Mutations in a minibinder against an HPr kinase/phosphorylase C-terminal domain-containing protein

The target is an HPr kinase/phosphorylase C-terminal domain-containing protein from Gammaproteobacteria.

Target sequence: MAVQPSFTTHHGVMMNIDGSGILIIGAAGIGKSSFALELLHLGHSLIADDVVEFSEIDNQIIAHCPTLSSGFLHSRELGLISIAPLFGESAFQQQHPLDYVVELQTATSSTVTLAPPALTYSVNGRVFPLLQLNLTTSASLYHRVISWIKMQTLAPNAETIFKQRQQTLMNSPSTK

Starting binder sequence: HPLSPAERERAERRARRLTSDLRFLIFAREYIPPATFARQFRKLFRELRPLRPFLDAEDRRDYEVLERIYRELQ

Predicted structure:
């Protein structure tokens, strides 16, 4: 019988983005809380800032906010932000299931590849898709995150479409 | 005396939570009565101190700042 802890904790910011639970991770001071503030202005919801608590409930990994900081976001430039008064009652949630992980990073030493690797992140013994994003590129951080989330549930995905087209081309009578 | 994997995980989890709570107290300090801040900060730091070996690299760097504040609250 495996003994699983009732809670685990991870550094990061936990958001609800269009119904998807997103853990945002990255080095201290990299801009996780700033991105969270941007997401709040775009109409999304905060669960937890700085540290996120996770537990397993009904075969789901559920993110929770620590009690002391509940309902607040700390911005280095703006100070303490009270979420519900500024963004509305639905802008803060006590809990939400975890679905995906996004890691913010700077472009200090990136590998040059034709296709990004399929990355994962482990929470409470469960494995989740991980997207690593470079903050120094010109592409919108938000649009990259939203596109990637949609790609996770898209059917058929681009790889499937491409493979089917290659099979069709290889079976063409003109290829002799 | 070595801890079990579950005991280690609990210690790491608690250390991470305590460090986060102490950071929040610092961030909110100007909104907290000085005596209340000192009482809460000392309480949480005393609970954190024996857990120092279980801090990750990020929280270990903050530990030195937290310890300095604790000494100043003497």
């Amino acid at each position: 019988m495996a003994v699983q802890p009732s809670f685990t904790t991870h550094h990061g910011v936990m958001m609800n983005i269009d119904g998807s639970g997103i853990l945002i991770i990255g080095a201290a001071g990299i801009g996780k809380s700033s991105f969270a503030l941007e997401l709040l202005h775009l109409g999304h919801s905060l669960i937890a800032d700085d540290v996120v608590e996770f537990s397993e409930i009904d075969n789901q990994i559920i993110a929770h906010c620590p009690t002391l900081s509940s309902g607040f976001l700390h911005s280095r430039e703006l100070g303490l932000i009270s979420i519900a008064p500024l963004f509305g009652e639905s802008a803060f949630q006590q809990q939400h299931p975890l679905d995906y992980v996004v890691e913010l990073q700077t472009a200090t030493s990136s590998t040059v590849t034709l296709a990004p690797p399929a990355l994962t992140y482990s929470v409470n013994g469960r494995v989740f898709p991980l997207l690593q994003l470079n903050l120094t590129t010109s592409a919108s951080l938000y649009h990259r995150v939203i596109s990637w989330i949609k790609m996770q549930t898209l059917a058929p995905n681009a790889e499937t479409i491409f493979k089917q087209r290659q099979q069709t081309l290889m079976n063409s009578p003109s290829t002799k | 005396h070595p801890l079990s994997p579950a005991e280690r995980e609990r210690a790491e989890r608690r250390a991470r939570r305590l460090t986060s709570d102490l950071r929040f107290l610092i961030f909110a300090r100007e909104y907290i009565p000085p005596a209340t801040f000192a009482r809460q900060f000392r309480k949480l730091f005393r609970e954190l101190r024996p857990l120092r070996p279980f801090l990750d690299a990020e929280d270990r760097r903050d530990y030195e700042v937290l310890e300095r504040i604790y000494r100043e609250l003497q």

All structures and binding outcomes here are computed predictions, and none comes from a laboratory measurement.

Design 1. The binder carrying R23N is predicted to underperform the baseline, which at this point is the starting sequence. R23 sits in the binder's first helix and forms a salt bridge with D50, in a target loop. With asparagine there, the model cannot place the binder with confidence. Asparagine is shorter and uncharged, so the loss of the charge pair is a likely cause. The mutation is dropped.

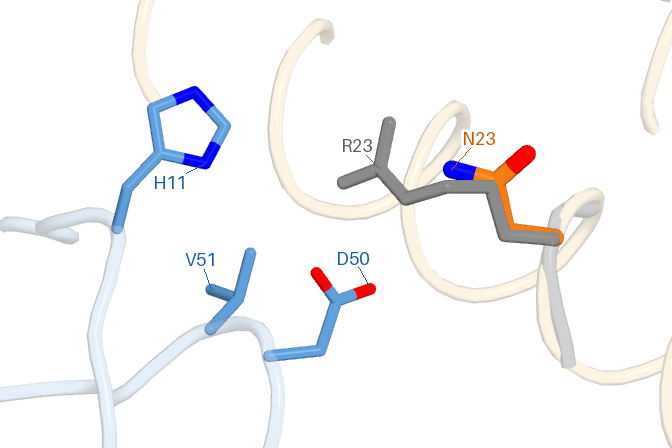
R23N laid onto the baseline pose near target H11, D50 and V51, with the old side chain in gray, the new one in orange and target residues in blue. Each close-up shows one of several predicted models, with close polar atoms joined by dashes; some don't hold up in repeat predictions, and the text doesn't count them.

Design 2. Binding is evaluated for Y31F, which helps in the prediction. Binder Y31, further along the first helix, rests against L80 on a target strand, and phenylalanine does the same. The mutation removes only the ring hydroxyl, which a nonpolar leucine has no use for, but the unchanged contact does not explain the gain. Y31F is carried into the baseline.

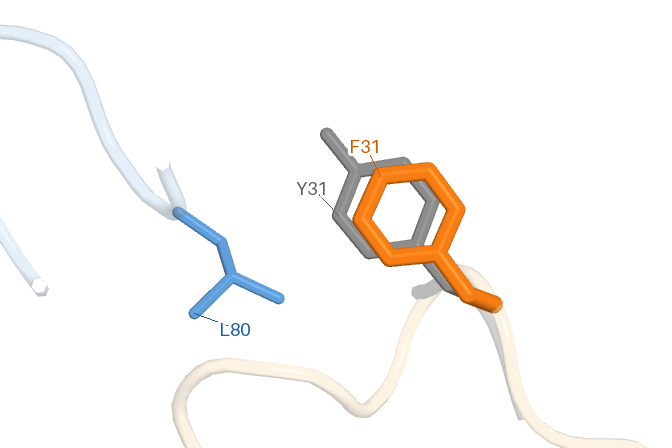
Y31F beside target L80.

Design 3. The predicted effect of D59R is to weaken binding greatly. D59, in the binder's third helix, hydrogen-bonds to H11 on a target strand, and the arginine variant has no reliable docked structure. A short carboxylate is a good partner for a histidine ring. Arginine is much longer, positive and unable to accept a hydrogen bond with its side chain, so it probably cannot take over that role. D59 stays.

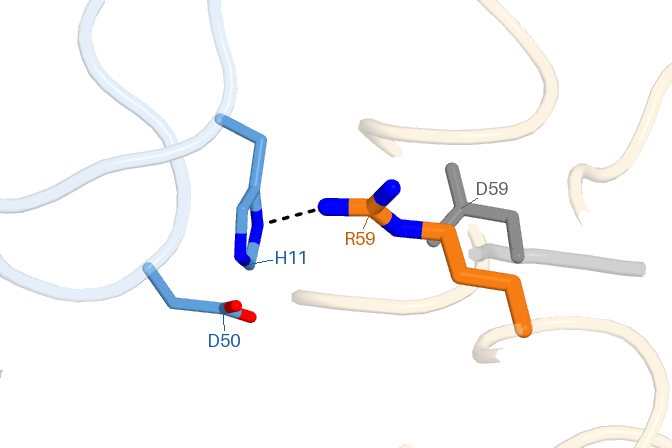
D59R with target H11 and D50.

Design 4. As for R17Y, the binder is expected to end up binding far worse. In the baseline, R17 reaches from the first helix to form a salt bridge with target E53 and lies against target P66. The position of the tyrosine variant on the target is uncertain. An aromatic ring could in principle cover a proline, but it offers glutamate no positive charge, which suggests that the salt bridge matters here. R17 is retained.

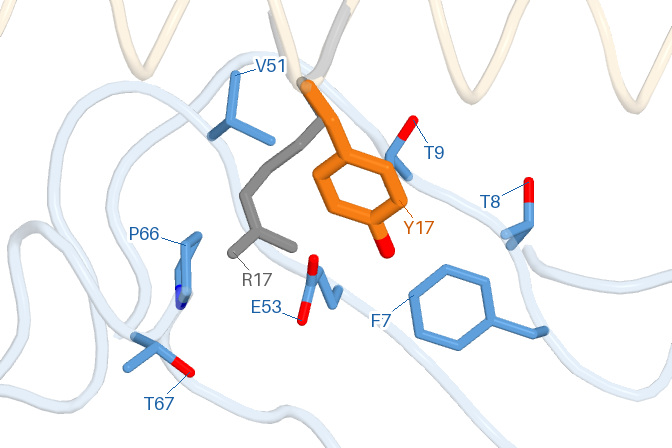
R17Y superimposed on the baseline pose, among target F7, T8, T9, V51, E53, P66 and T67.

Design 5. The binder carrying R23H falls far short of the baseline in predicted binding. The salt bridge from binder R23 to target D50 is again given up, and again no dependable complex emerges. Histidine is mostly neutral at physiological pH and lacks the reach of arginine. Together with R23N, this suggests that polarity alone is insufficient and that the position needs a long, positive side chain. The baseline is unchanged.

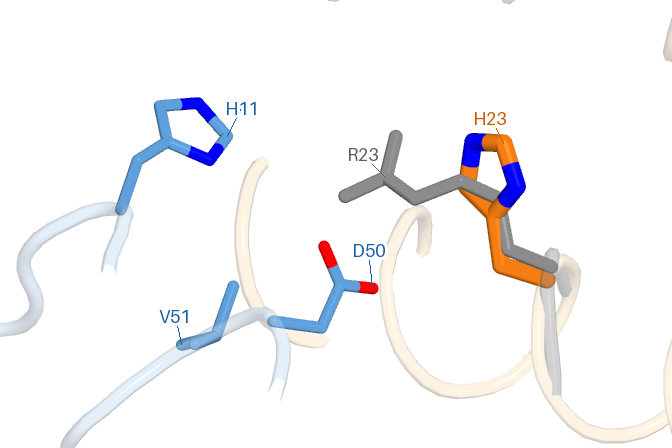
R23H laid onto the baseline pose, with target H11, D50 and V51.

Design 6. Evaluation of D59W indicates that it hurts predicted binding badly. Tryptophan replaces the binder carboxylate that hydrogen-bonds to target H11, and the model no longer settles on a binding mode. Both replacements at this position are large and neither is acidic, so the loss may reflect the missing hydrogen bond, crowding, or both. The mutation is discarded.

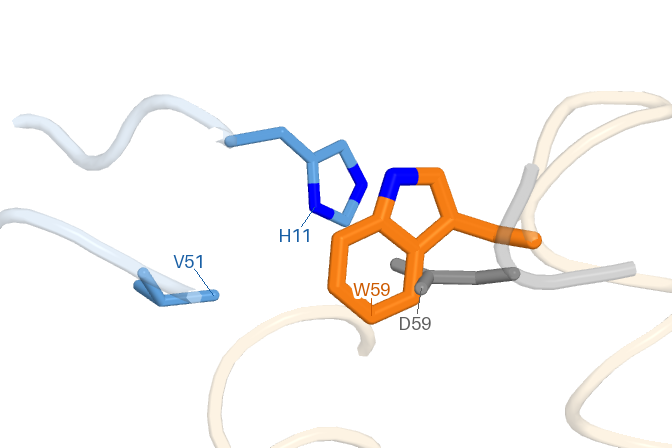
D59W near target H11 and V51.

Design 7. What A28T does to modelled binding is weaken it. Binder A28, in the first helix, only grazes target L80, and the threonine variant cannot be docked with confidence. So light a contact says little about why. Threonine branches close to the backbone and is less favorable in a helix than alanine, so it may disturb the helix or crowd its neighbors. The binder keeps A28.

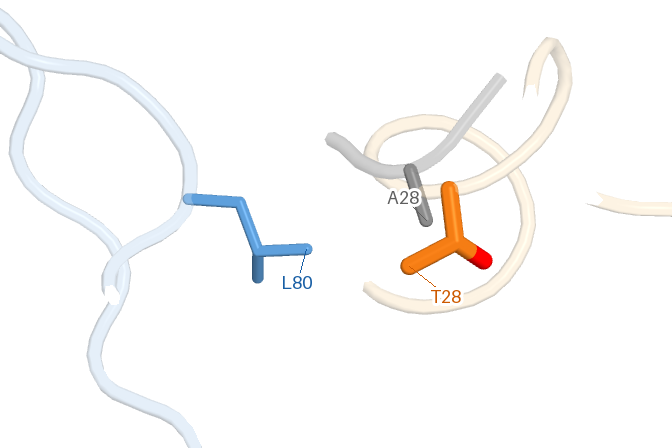
A28T next to target L80.

Design 8. With F27L, the binder ends up binding worse in the prediction. F27 extends from the first helix to lie against H74 on a target strand, whereas the leucine variant yields no trustworthy placement. Leucine keeps the nonpolar character but is shorter and has no flat face, so it may engage the histidine ring less well. The mutation is not kept.

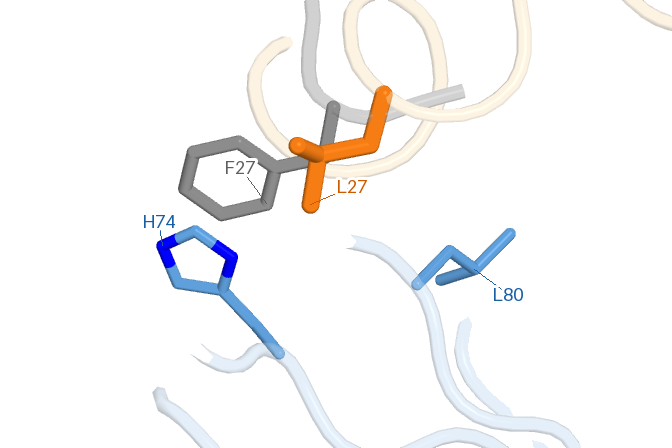
F27L with target H74 and L80.

Design 9. The binder carrying E58R is predicted to bind less well than the baseline. E58, in the third helix, touches target H11 and A28 and lies close to the like-charged target D50. Arginine keeps the contacts with H11 and A28 and adds a hydrogen bond to the backbone of target G26, but it also brings its positive charge near target K32. One repulsion is thus exchanged for another, and the new one may outweigh the added bond. E58 remains.

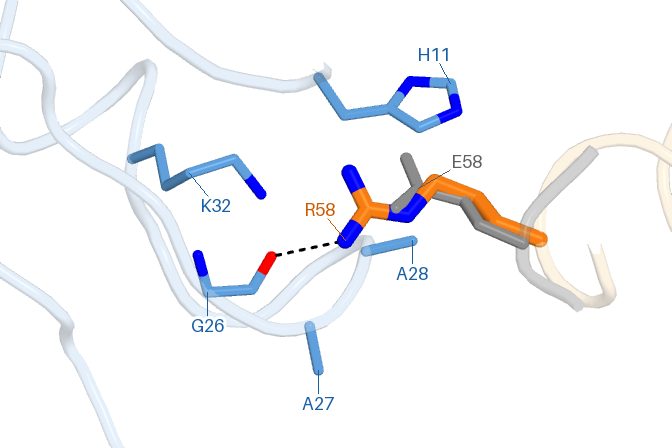
E58R among target H11, G26, A27, A28 and K32.

Design 10. Binding is evaluated for F27R, which is predicted to help. Where phenylalanine simply rests on target H74, arginine keeps that packing, hydrogen-bonds to the same histidine and forms a salt bridge with target D50. Elsewhere, binder R17 gains packing against target E53. Arginine is long and ends in a flat, charged group, so it can plausibly cover the histidine while reaching the aspartate, a combination unavailable to phenylalanine or leucine. F27R joins Y31F in the baseline.

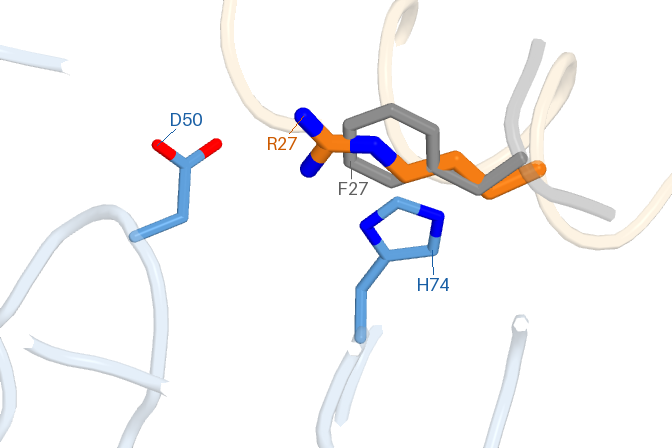
F27R with target D50 and H74.

Design 11. The computed effect of F24L is a large weakening of binding. F24, in the first helix, nestles against target L68 and S69 in a loop and target F72 and L80 in strands. With leucine, the arrangement of the complex becomes uncertain. The patch is mostly hydrophobic, but a smaller aliphatic side chain probably cannot span it as the aromatic ring does. F24 is retained.

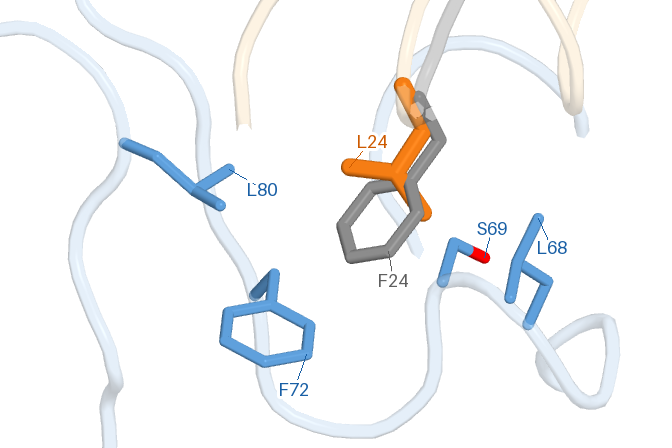
F24L against target L68, S69, F72 and L80.

Design 12. As for Q74N, the binder is expected to bind about as well as before. Q74 is the binder's last residue and lies in a loop, where neither glutamine nor asparagine makes lasting contact with the target. Shortening an amide side chain away from the interface gives little reason for a change. The mutation is not carried forward.

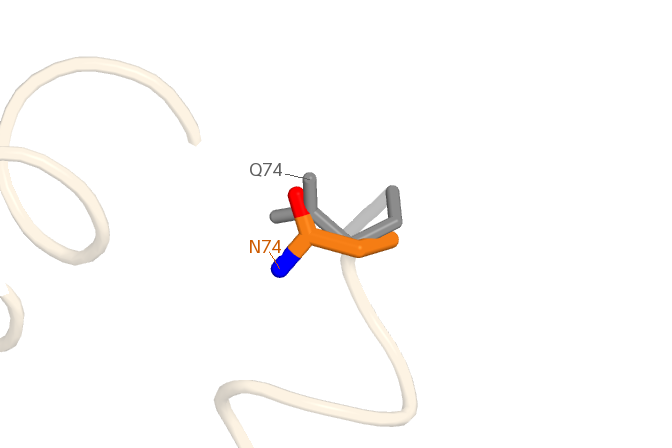
Q74N, with no target residue close enough to be drawn.

Design 13. The binder carrying R13L roughly matches the baseline in predicted binding. R13, in the first helix, lies along target F7, T8 and T9 and hydrogen-bonds to the backbone of F7. Leucine loses the F7 contacts but still packs on T8 and T9, and the binder's own backbone at this position now hydrogen-bonds to T9. The losses and gains may cancel, and the positive charge appears dispensable. The baseline stays as it is.

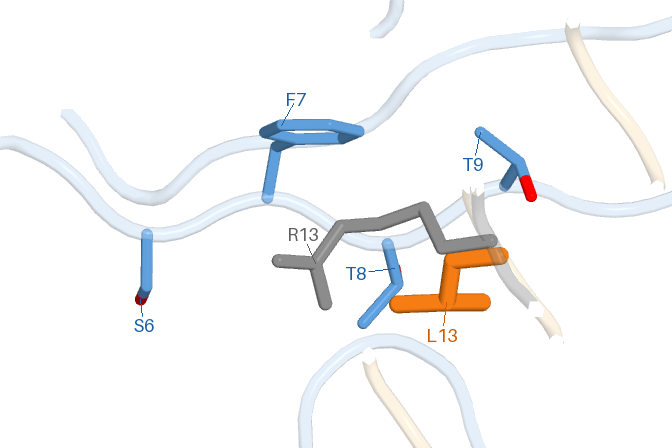
R13L alongside target S6, F7, T8 and T9.

Design 14. Evaluation of S20A shows that it neither helps nor hurts predicted binding. Binder S20, in the first helix, hydrogen-bonds to target D50 and touches target V51. Alanine keeps only the V51 contact. The lost bond may matter little because binder R23 and R27 already pair with D50 in the baseline, and alanine's preference for helices could offset a small cost. S20 is left in place.

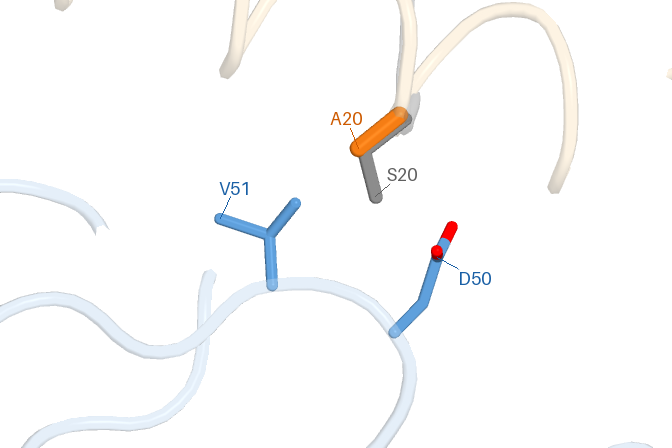
S20A with target D50 and V51.

Design 15. What F24D does to predicted binding is weaken it severely. The binder's aromatic ring on target L68, S69, F72 and L80 gives way to a small carboxylate, and no credible docking remains. Aspartate would leave the hydrophobic patch uncovered and put a charge against it, which is costly in lost hydration. Since leucine also fares poorly, the site seems to need size as well as nonpolar character. The mutation is dropped.

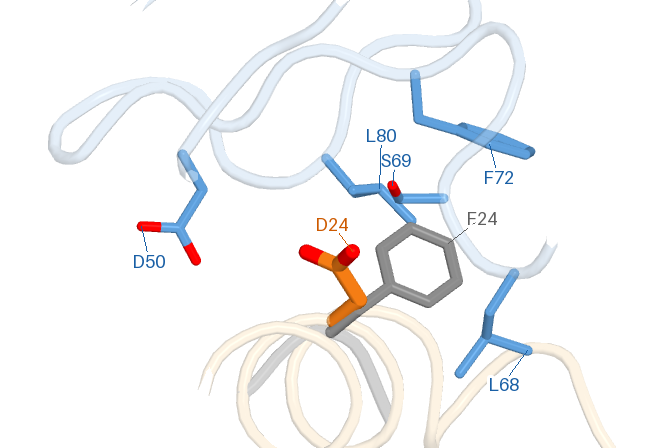
F24D superimposed on the baseline pose, near target D50, L68, S69, F72 and L80.

Design 16. With R13S, the binder ends up binding far better in the prediction. Like leucine, serine gives up arginine's contacts with target F7, keeps the packing on T8 and T9, and hydrogen-bonds to T9 through its own backbone. In addition, its hydroxyl bonds to the backbone of T9, and binder E9 comes to rest against target T8. Because R13L makes little difference, removing arginine is unlikely to be the whole explanation. A small polar side chain probably lets the helix fit snugly against the target strand while satisfying a backbone group there. R13S enters the baseline.

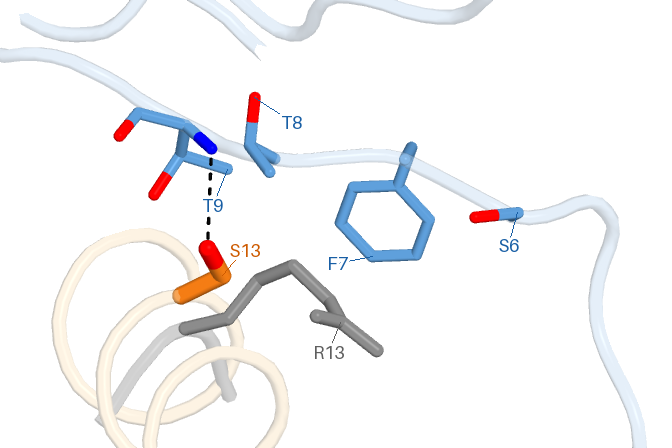
R13S alongside target S6, F7, T8 and T9.

Design 17. The binder carrying F31L is predicted to perform about as well as the baseline. In the current baseline, binder F31 only brushes target L80, and leucine does likewise. The position appears to lie at the margin of the interface, where an aromatic ring is not required. F31 stays.

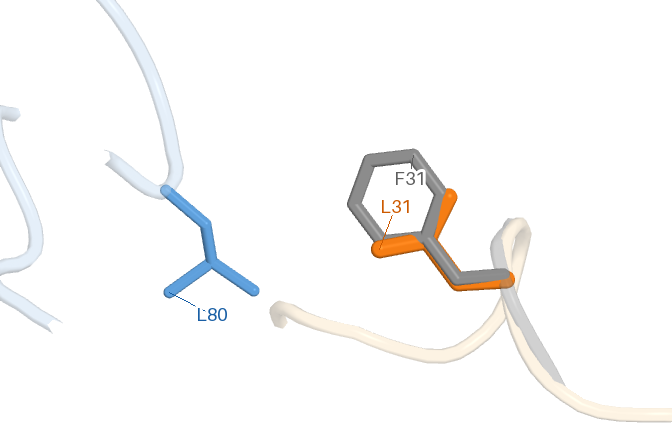
F31L beside target L80.

Design 18. Binding is evaluated for F31Y, which makes no clear difference to the prediction. Restoring the binder's original tyrosine turns a faint contact with target L80 into fuller packing, without a matching benefit. The advantage of phenylalanine in design 2 therefore does not reappear once R13S and F27R are present, and the contacts do not say why. The baseline keeps F31.

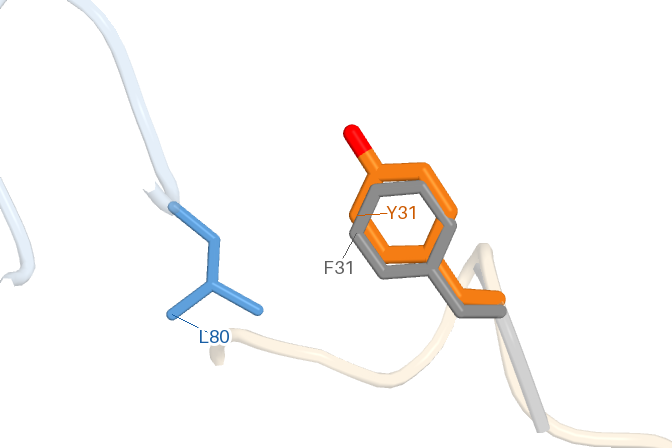
F31Y beside target L80.

The best binder overall is design 16, which carries R13S+F27R+Y31F. It is predicted to bind far better than the starting binder, and its interface is modelled with confidence.

Final binder sequence: HPLSPAERERAESRARRLTSDLRFLIRAREFIPPATFARQFRKLFRELRPLRPFLDAEDRRDYEVLERIYRELQ

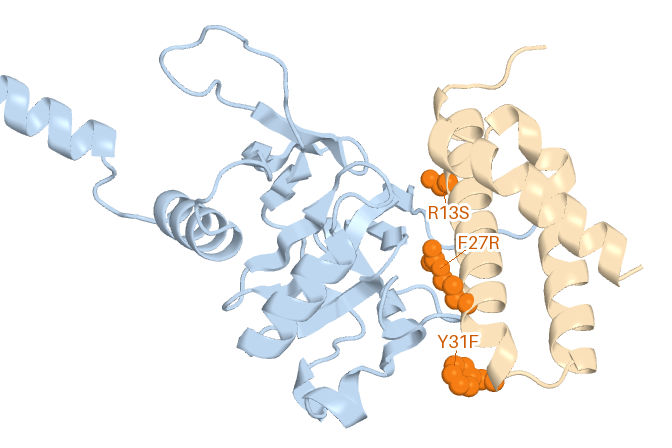
The whole final complex, with the target in pale blue, the binder in pale orange and the side chains that differ from the start as orange spheres.

For this target, the predictions favor a binder whose first helix presents a large aromatic side chain and several well-placed arginines. F24 covers the mostly hydrophobic patch of target L68, S69, F72 and L80, and neither leucine nor aspartate replaces it. Binder R17 pairs with target E53, R23 with target D50, and R27 with both D50 and H74. At binder position 13, a small hydroxyl-bearing side chain is favored against target T8 and T9. In the third helix, the short, acidic D59 is the preferred partner for target H11.

Other binder residues contribute contacts but are untested by mutation: R16 lies on target T9, H10, H11 and V51, E9 on T8, and D21 and L25 on L68, while D56 hydrogen-bonds to H11. Binder position 20 accepts serine or alanine, position 31 accepts phenylalanine, tyrosine or leucine in the final background, and position 74 is indifferent to a shorter amide.

The predictions disfavor neutral replacements for binder R17 and R23, smaller or charged residues at 24, leucine at 27, threonine at 28 and bulky, nonacidic residues at 59. Positive charge appears useful where it meets target D50 or E53, but is best avoided at binder position 58, where it approaches target K32.